# Nanobody variants against a Gordonia DUF2505 protein

The nanobody (VHH) covered a mostly helical surface, with some strand and loop, on a DUF2505 domain-containing protein from Gordonia. All structures and binding outcomes here were computed by a model, and none was measured in an assay.

Target sequence: MSSKFEHSVSYPSSVSALWSLLSTEQYWRDLIAATNGDHGVLESFTLDGDTVTVITKQGVGAENLPSVVTAVRPGDLEIPRTSTFTLGGAAITGRMEASVSGAPATISGDITIAGDPAVAQYLGSANVAIPFVGGKIEKAVIEQVGHLLDAERDATVDFLGR

Starting nanobody: QWQLVESGGGLVQAGGSLRLSCTASGFTFSRFAMGWYRQTAGNEREWVALINSSGRQSYADSVKGRFTISRDNAKNTVYLQMNSLKPEDTAVYYCTASRGWLIPWGLADYWGQGTPVTVSS

Predicted complex (target, then binder):
Amino acid sequence: MSSKFEHSVSYPSSVSALWSLLSTEQYWRDLIAATNGDHGVLESFTLDGDTVTVITKQGVGAENLPSVVTAVRPGDLEIPRTSTFTLGGAAITGRMEASVSGAPATISGDITIAGDPAVAQYLGSANVAIPFVGGKIEKAVIEQVGHLLDAERDATVDFLGR
Amino acid sequence: QWQLVESGGGLVQAGGSLRLSCTASGFTFSRFAMGWYRQTAGNEREWVALINSSGRQSYADSVKGRFTISRDNAKNTVYLQMNSLKPEDTAVYYCTASRGWLIPWGLADYWGQGTPVTVSS
């Protein structure tokens, strides 16, 4: 069983301006630093034609986890995330997938960036296959994904103003 | 140099209310997620509430419905309205700021010195 989410953010810019950032490796390094500090790493950036694939990894120390999580899985977490974006016509479509290393937990979502000014729409789900508490953890994760997407939007707007 | 200065703590009877304030300087306040942690004697610090740069709010289960976080970007100030206080809310309350998103999970960039709150029965 999984919990679904949707989230929307608005940009003051065009899809073309956003693509110029998304297709640049330095943007991803700056974004990760702005949203994850010392806890995030850009592992891979690949631009192939009109498709960007980005792999990042984030660590969360055990002392920083909700007690409902540490009660069922003690120790630090690693969260690899793969994001893919494709420019097609006047829109960008994408997908994100994240997992927790060594745990039965995944997050995935489809992304559409369209309009002028551009709006990004996220439609996704979180699945935590842990009896009795998985649904509560899924909802907590979805709440934090919303904060992440807002933080990424805000950082990107700062970068657009440069 | 960055700075976070909490105020508004004190002694209050159970069932009462307090409003904490935290004034920030030395960084672009509107770009940061602001939050509150608390620490009771002999325990690890506990996340309480978060308000991100877009105004989205999150709360620990123990305070939902009783506490409200808000921000005033013009005054570089974040607030925590604490209602229906209980003796277990007794703690030192810390203001936090983060450019990251994981404040509830302890990844704040900046921490204040704390303001004590005592709730008597």
């Amino acid at each position: 069983m999984s919990s679904k989410f949707e989230h929307s953010v608005s940009y003051p810019s065009s899809v073309s301006a956003l693509w110029s950032l998304l297709s640049t490796e330095q943007y991803w390094r700056d974004l990760i630093a702005a949203t994850n500090g010392d806890h995030g790493v850009l592992e891979s950036f690949t631009l192939d034609g009109d498709t960007v694939t980005v792999i990042t990894k984030q660590g969360v120390g055990a002392e920083n986890l909700p007690s409902v999580v540490t009660a069922v899985r003690p120790g630090d977490l690693e969260i690899p995330r793969t994001s893919t974006f494709t420019l097609g016509g006047a829109a960008i479509t994408g997908r994100m997938e994240a997992s927790v290393s060594g745990a039965p937990a995944t997050i995935s979502g489809d992304i559409t960036i369209a309009g002028d000014p551009a709006v990004a729409q996220y439609l996704g789900s979180a699945n935590v296959a842990i009896p009795f508490v998985g649904g509560k953890i899924e909802k907590a994760v979805i709440e934090q994904v919303g904060h992440l997407l807002d933080a990424e939007r805000d950082a990107t707007v700062d970068f657009l103003g440069r | 140099q960055w700075q976070l200065v909490e105020s508004g703590g004190g002694l209050v009877q159970a069932g009462g209310s307090l409003r904490l304030s935290c004034t920030a300087s030395g960084f672009t306040f509107s770009r940061f997620a602001m939050g509150w942690y608390r620490q009771t004697a002999g325990n690890e610090r506990e996340w309480v509430a978060l308000i991100n740069s877009s105004g989205r709010q999150s709360y620990a289960d123990s305070v939902k419905g009783r506490f409200t976080i808000s921000r005033d970007n013009a005054k570089n100030t974040v607030y925590l309205q604490m209602n229906s206080l209980k003796p277990e809310d007794t703690a030192v309350y810390y203001c936090t700021a983060s450019r990251g998103w994981l404040i509830p999970w302890g990844l704040a960039d900046y921490w204040g010195q704390g303001t004590p709150v005592t709730v008597s029965s």

Numbering runs sequentially along each chain, without an antibody scheme. Each candidate was made from, and compared with, the best design so far: the incumbent.

## The CDR2 loop

With tryptophan in place of Ser53, the first candidate scored below the starting design. Neither could be placed reliably on the target, so no contacts explained the cost of the bulkier side chain.

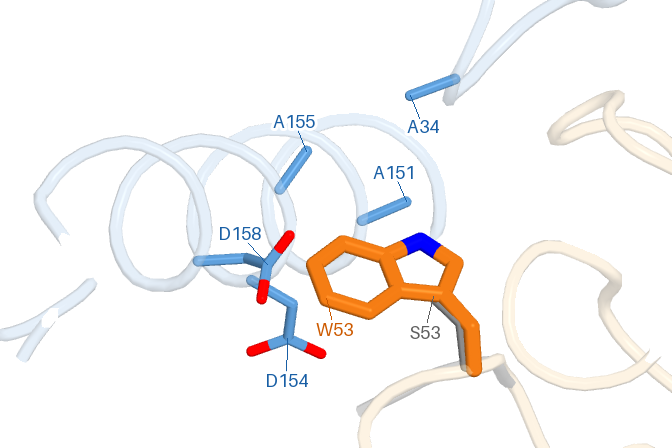
Tryptophan (orange) in place of Ser53 (gray), with the old binder laid onto the new pose and target residues including Ala151, Asp154 and Asp158 in blue. These views use one predicted model apiece and draw its polar contacts as dashes; some don't hold up in repeat predictions, and the text doesn't count them.

Lysine in place of Arg56 underperformed in silico. Both poses were again uncertain, but lysine preserved the positive charge, which suggested that charge alone was not enough here.

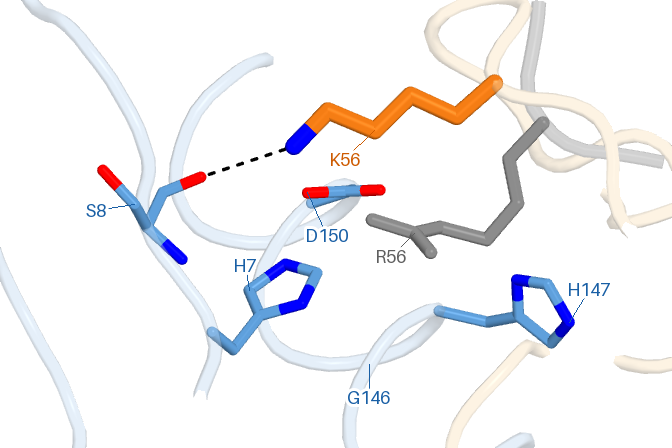
Lysine in place of Arg56, with target His7, His147 and Asp150.

Threonine in place of Gln57 came out ahead in the prediction and was carried forward. The nanobody now had a credible pose, in which Thr57 only grazed target Glu143 and His147. Those contacts hardly explained the gain; the short, branched side chain may instead have steadied the local backbone.

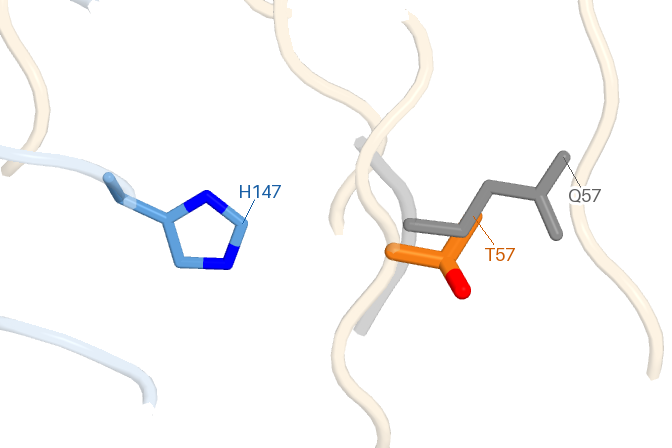
Threonine in place of Gln57, with target His147.

## CDR3 and the surface beneath it

Phenylalanine in place of Trp101 scored far below the incumbent. The tryptophan had nestled among target Thr35, Gln144, His147 and Leu148, hydrogen bonding to Asn36 and the backbone of Thr35. Phenylalanine, smaller and without a side-chain donor, gave no dependable pose, probably because it could supply neither the same packing nor those bonds.

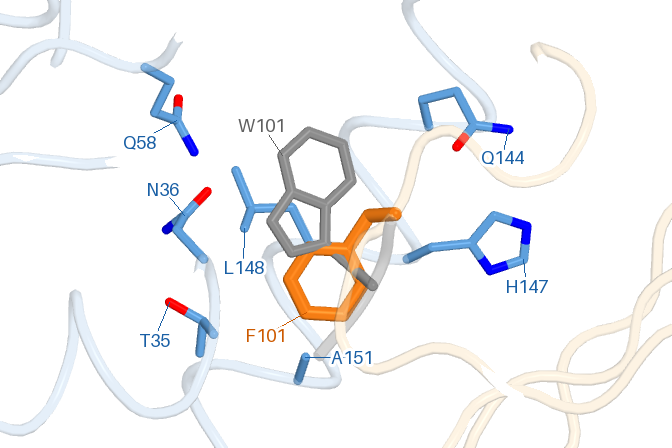
Phenylalanine in place of Trp101, with target Thr35, Asn36, Gln144 and Leu148.

The candidate with tyrosine in place of Trp101 came out far behind in the prediction, its placement unresolved. Tyrosine offered a donor, but at a different distance and angle from the indole NH. The site around target Thr35 seemed to need tryptophan's particular shape and bonding geometry.

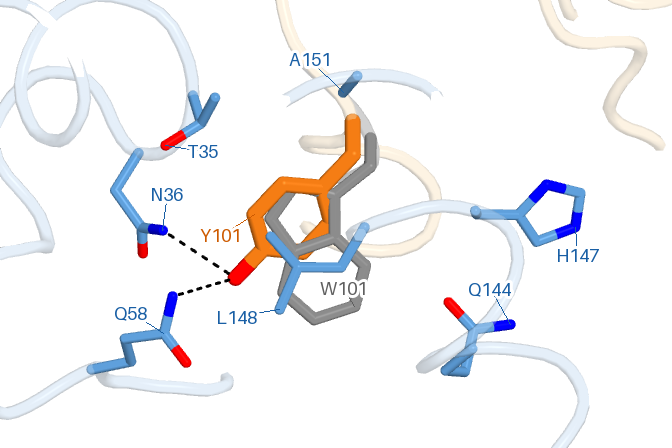
Tyrosine in place of Trp101, with target Thr35, Asn36, Gln144 and Leu148.

Glutamate in place of Pro104 underperformed badly in silico. The proline had only brushed target Asn64 and Gln144, yet the pose became uncertain without it. Its ring, which restricts the backbone, may have mattered mainly for shaping CDR3.

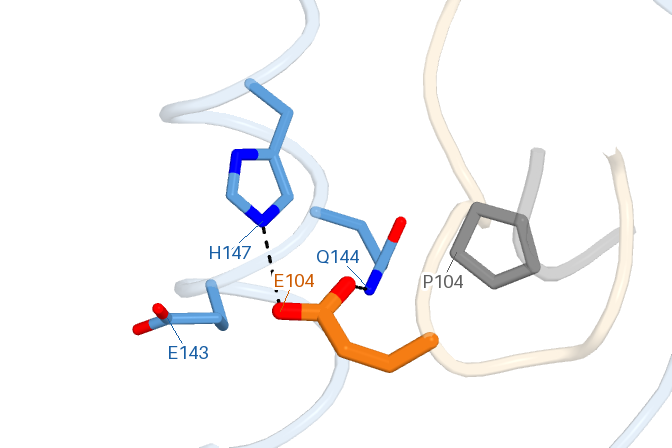
Glutamate in place of Pro104, with target Glu143, Gln144 and His147.

Serine in place of Leu107 scored below the incumbent. The leucine had rested against target His39, and the small, polar serine left no settled pose. Losing that packing may have been costly in this version of the loop.

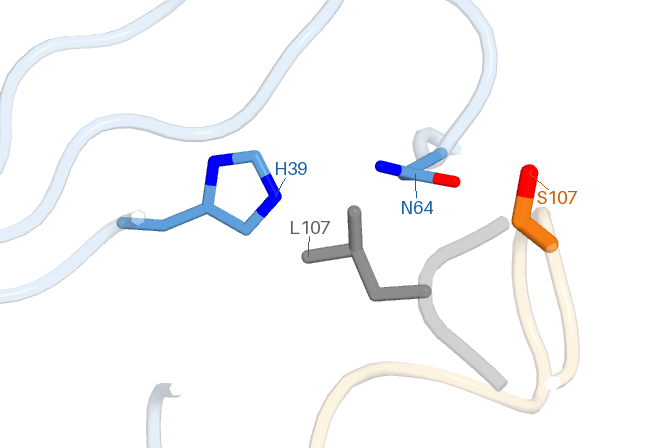
Serine in place of Leu107, with target His39 and Asn64.

## CDR2 along the target helix

With aspartate in place of Ser54, the candidate came out far behind in the prediction. The serine had lightly touched target Asp150, whereas the variant could not be positioned with confidence. Crowding was a plausible cause, perhaps worsened by repulsion between like charges.

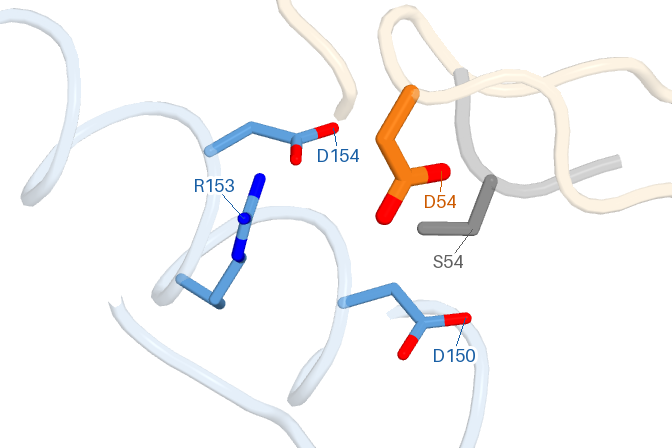
Aspartate in place of Ser54, with target Asp150, Arg153 and Asp154.

Leucine in place of Ser58 scored far below the incumbent. The serine had sat against target Glu143 and hydrogen bonded to His147. Leucine removed the hydroxyl and brought nonpolar bulk to a polar spot, which likely explained why no clear pose remained.

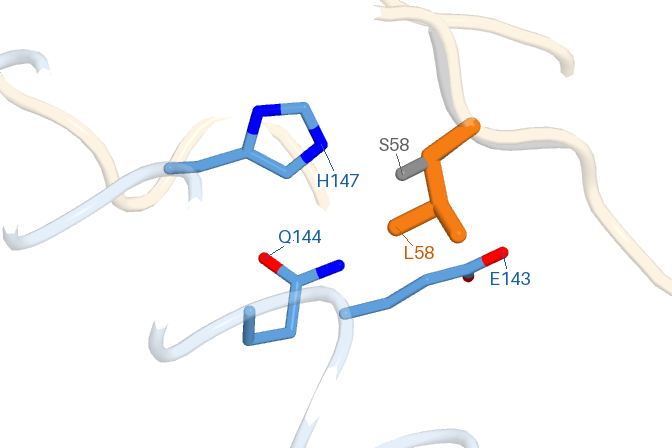
Leucine in place of Ser58, laid onto the earlier design's pose, with target Glu143, Gln144 and His147.

Alanine in place of Arg56 underperformed by a wide margin in silico. The arginine had formed a salt bridge with target Asp150, hydrogen bonded to His7 and lain against His147. A methyl group had neither the reach nor the charge for that role, presumably why the pose became unreliable.

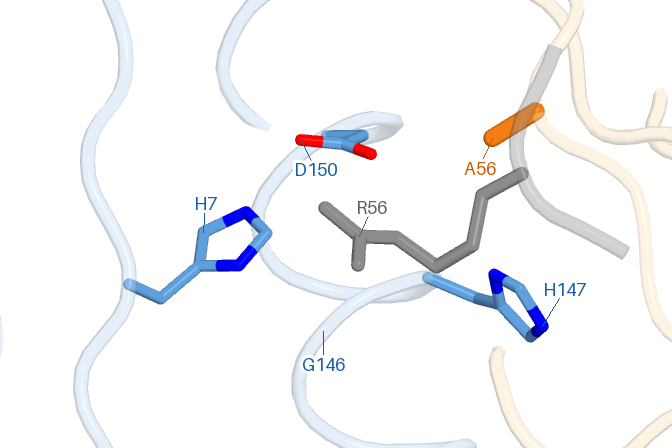
Alanine in place of Arg56, with target His7, His147 and Asp150.

## CDR3 beside the target loop

Valine in place of Leu107 came out behind in the prediction. Leucine's contact with target His39 gave way to an uncertain pose, as it had with serine. Simply keeping the position hydrophobic was apparently insufficient.

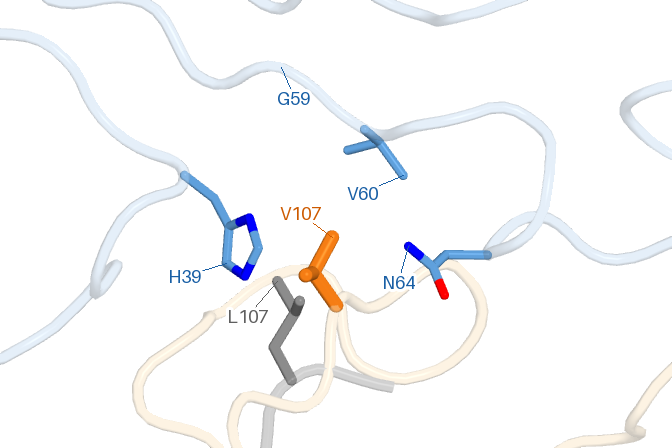
Valine in place of Leu107, with target His39, Val60 and Asn64.

Proline in place of Trp105 outperformed the incumbent in silico and was kept alongside Thr57. The tryptophan had packed against target Asn64, Leu65, Pro66 and Gln144; the proline made no lasting contact, and the pose shifted. Binder Trp101 gained packing with target Ala151, while binder Ile103 met target Glu143 and formed a backbone hydrogen bond to target Gln144.

In exchange, binder Leu50 left target His147, binder Asp61 lost its salt bridge to target Lys136, and binder Trp101 lost its bond to target Asn36. Proline may have favored a loop shape that seated its neighbors better, outweighing these losses.

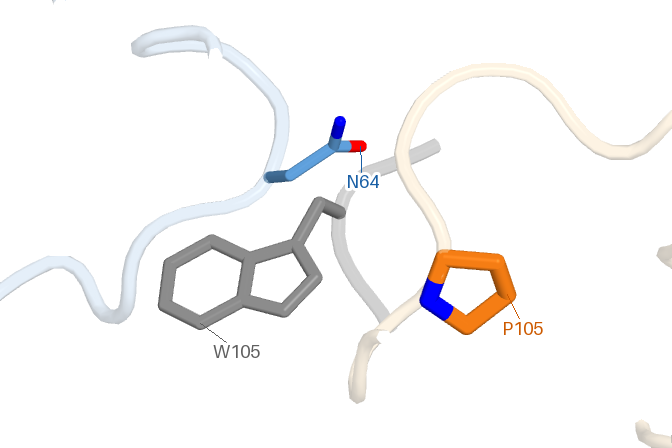
Proline in place of Trp105, the old binder laid onto the new pose, with target Asn64.

Leucine in place of Pro104 scored far below the new incumbent. This proline had no persistent target contact, yet replacing it left the pose in doubt. The losses with both charged and hydrophobic replacements pointed to a role in loop conformation.

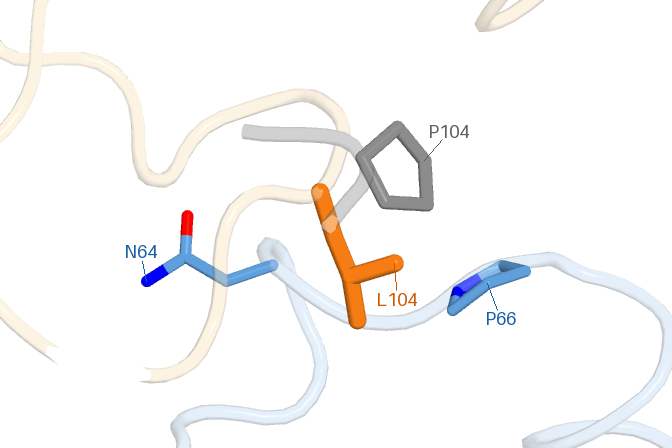
Leucine in place of Pro104, with target Asn64 and Pro66.

## The polar patch around target Asp150

Leucine in place of Asn52 came out far behind in the prediction. The asparagine had hydrogen bonded to target His147 and Asp150 while leaning on the histidine. Leucine, similar in size, yielded no trustworthy pose, implying that the amide's polar groups mattered.

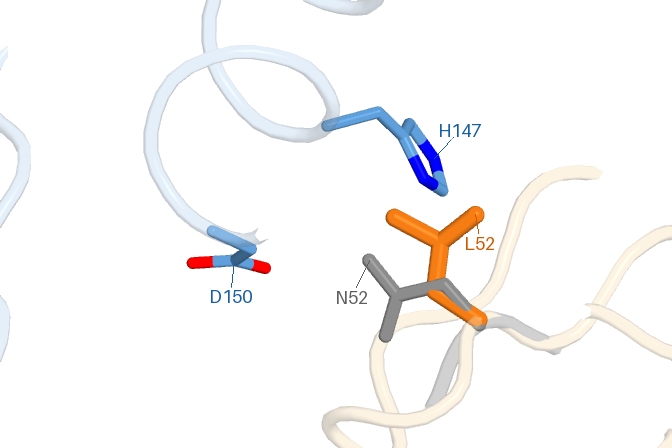
Leucine in place of Asn52, laid onto the earlier design's pose, with target His147 and Asp150.

The candidate carrying asparagine in place of Ser54 underperformed heavily in silico. In this incumbent, the serine lay against target Asp150 and hydrogen bonded to Asp154. Neutral asparagine unsettled the pose just as aspartate had, so size seemed a better shared explanation than charge.

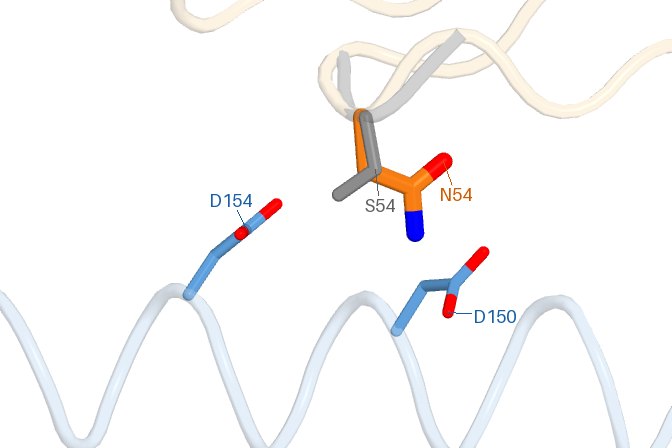
Asparagine in place of Ser54, laid onto the earlier design's pose, with target Asp150 and Asp154.

Aspartate in place of Asn52 scored far below the incumbent and had no well-defined pose. It nearly preserved the shape but exchanged a hydrogen bond donor for a negative charge beside target Asp150. Together with the leucine result, this suggested a need for a neutral donor.

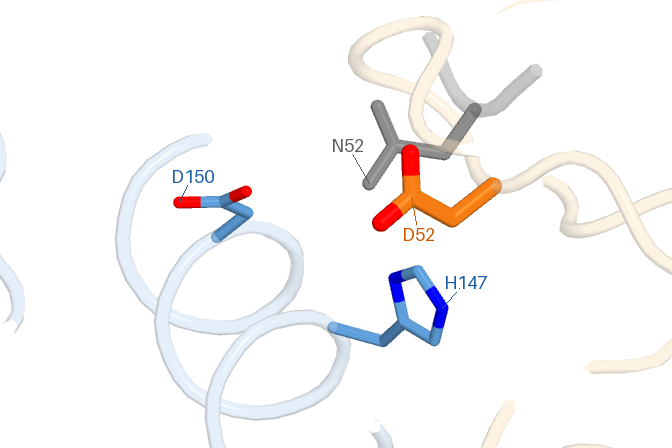
Aspartate in place of Asn52, with target His147 and Asp150.

## The CDR3 and CDR2 flanks

With glycine in place of Leu107, the candidate came out ahead in the prediction and became the incumbent. By then the leucine only skimmed target Asn64. Glycine held no consistent contact, and binder Ile103 lost its packing with target Glu143 and Gln144, so the contacts did not explain the gain. Backbone freedom may have suited the loop containing Pro105. Serine and valine had been tried in the earlier loop, so they were not directly comparable.

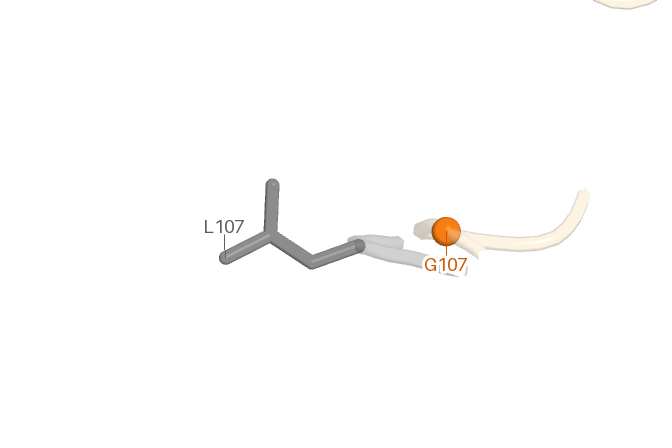
Glycine in place of Leu107, with no target residue near enough to draw.

Asparagine in place of Arg56 underperformed sharply in silico. The arginine had stretched across target Gly146 and His147, bonding to His7 and pairing with Asp150; the shorter, neutral amide left the placement uncertain. Since lysine and alanine had also fallen behind, both reach and the guanidinium group probably counted.

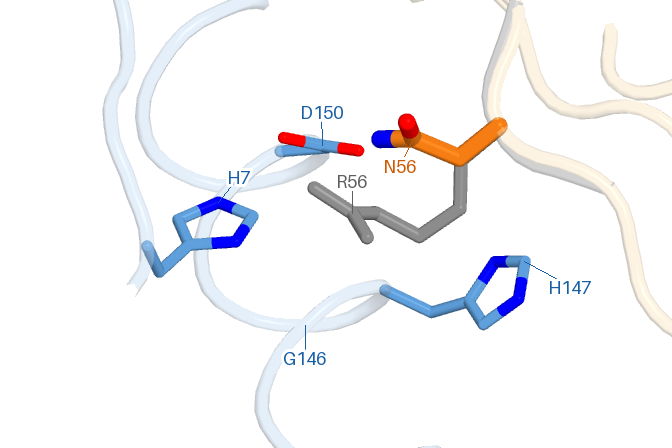
Asparagine in place of Arg56, laid onto the earlier design's pose, with target His7, Gly146, His147 and Asp150.

## The whole interface

The best design carried threonine in place of Gln57, proline in place of Trp105 and glycine in place of Leu107. It scored far above the start, and its interface was predicted with moderate confidence.

Best design: QWQLVESGGGLVQAGGSLRLSCTASGFTFSRFAMGWYRQTAGNEREWVALINSSGRTSYADSVKGRFTISRDNAKNTVYLQMNSLKPEDTAVYYCTASRGWLIPPGGADYWGQGTPVTVSS

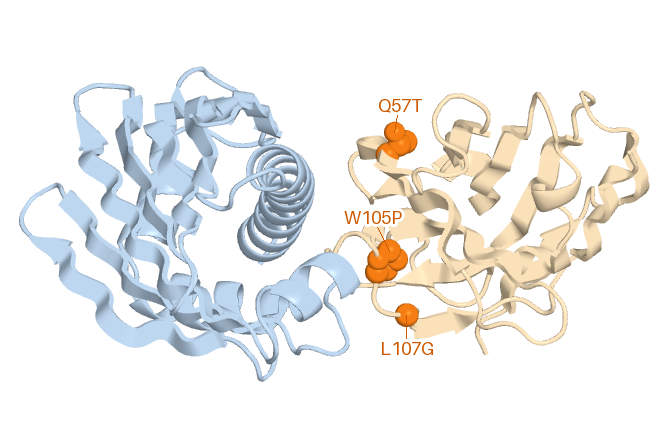
The final complex, with the target pale blue, the binder pale orange and side chains that differ from the start as orange spheres.

In CDR2, the predictions favored polar side chains matched to the acidic target helix: a neutral amide at Asn52 for target His147 and Asp150, a small residue at Ser54 against target Asp150, a long cation at Arg56 for target His7 and Asp150, and a hydroxyl at Ser58 for target Glu143 and His147. Binder Ser53 also hydrogen bonded to target Asp154, and Arg31 in CDR1, never varied, formed a salt bridge with target Asp158.

In CDR3, they favored the indole of Trp101, bonded to the backbone of target Thr35 and packed against target Gln144, Leu148 and Ala151. Its hydrophobic neighbors were not varied: Leu102 covered target Val60 and Asn64, while Ile103 lay on target His147 and bonded through its backbone to target Gln144. Binder Thr57, Pro104, Pro105 and Gly107 were preferred despite little direct contact, probably for loop shape.

The predictions argued against acidic or larger side chains at binder positions 52 and 54, hydrophobic bulk at 53 and 58, substitutes for Arg56, smaller aromatics at 101, and replacing Pro104 merely because it seemed idle.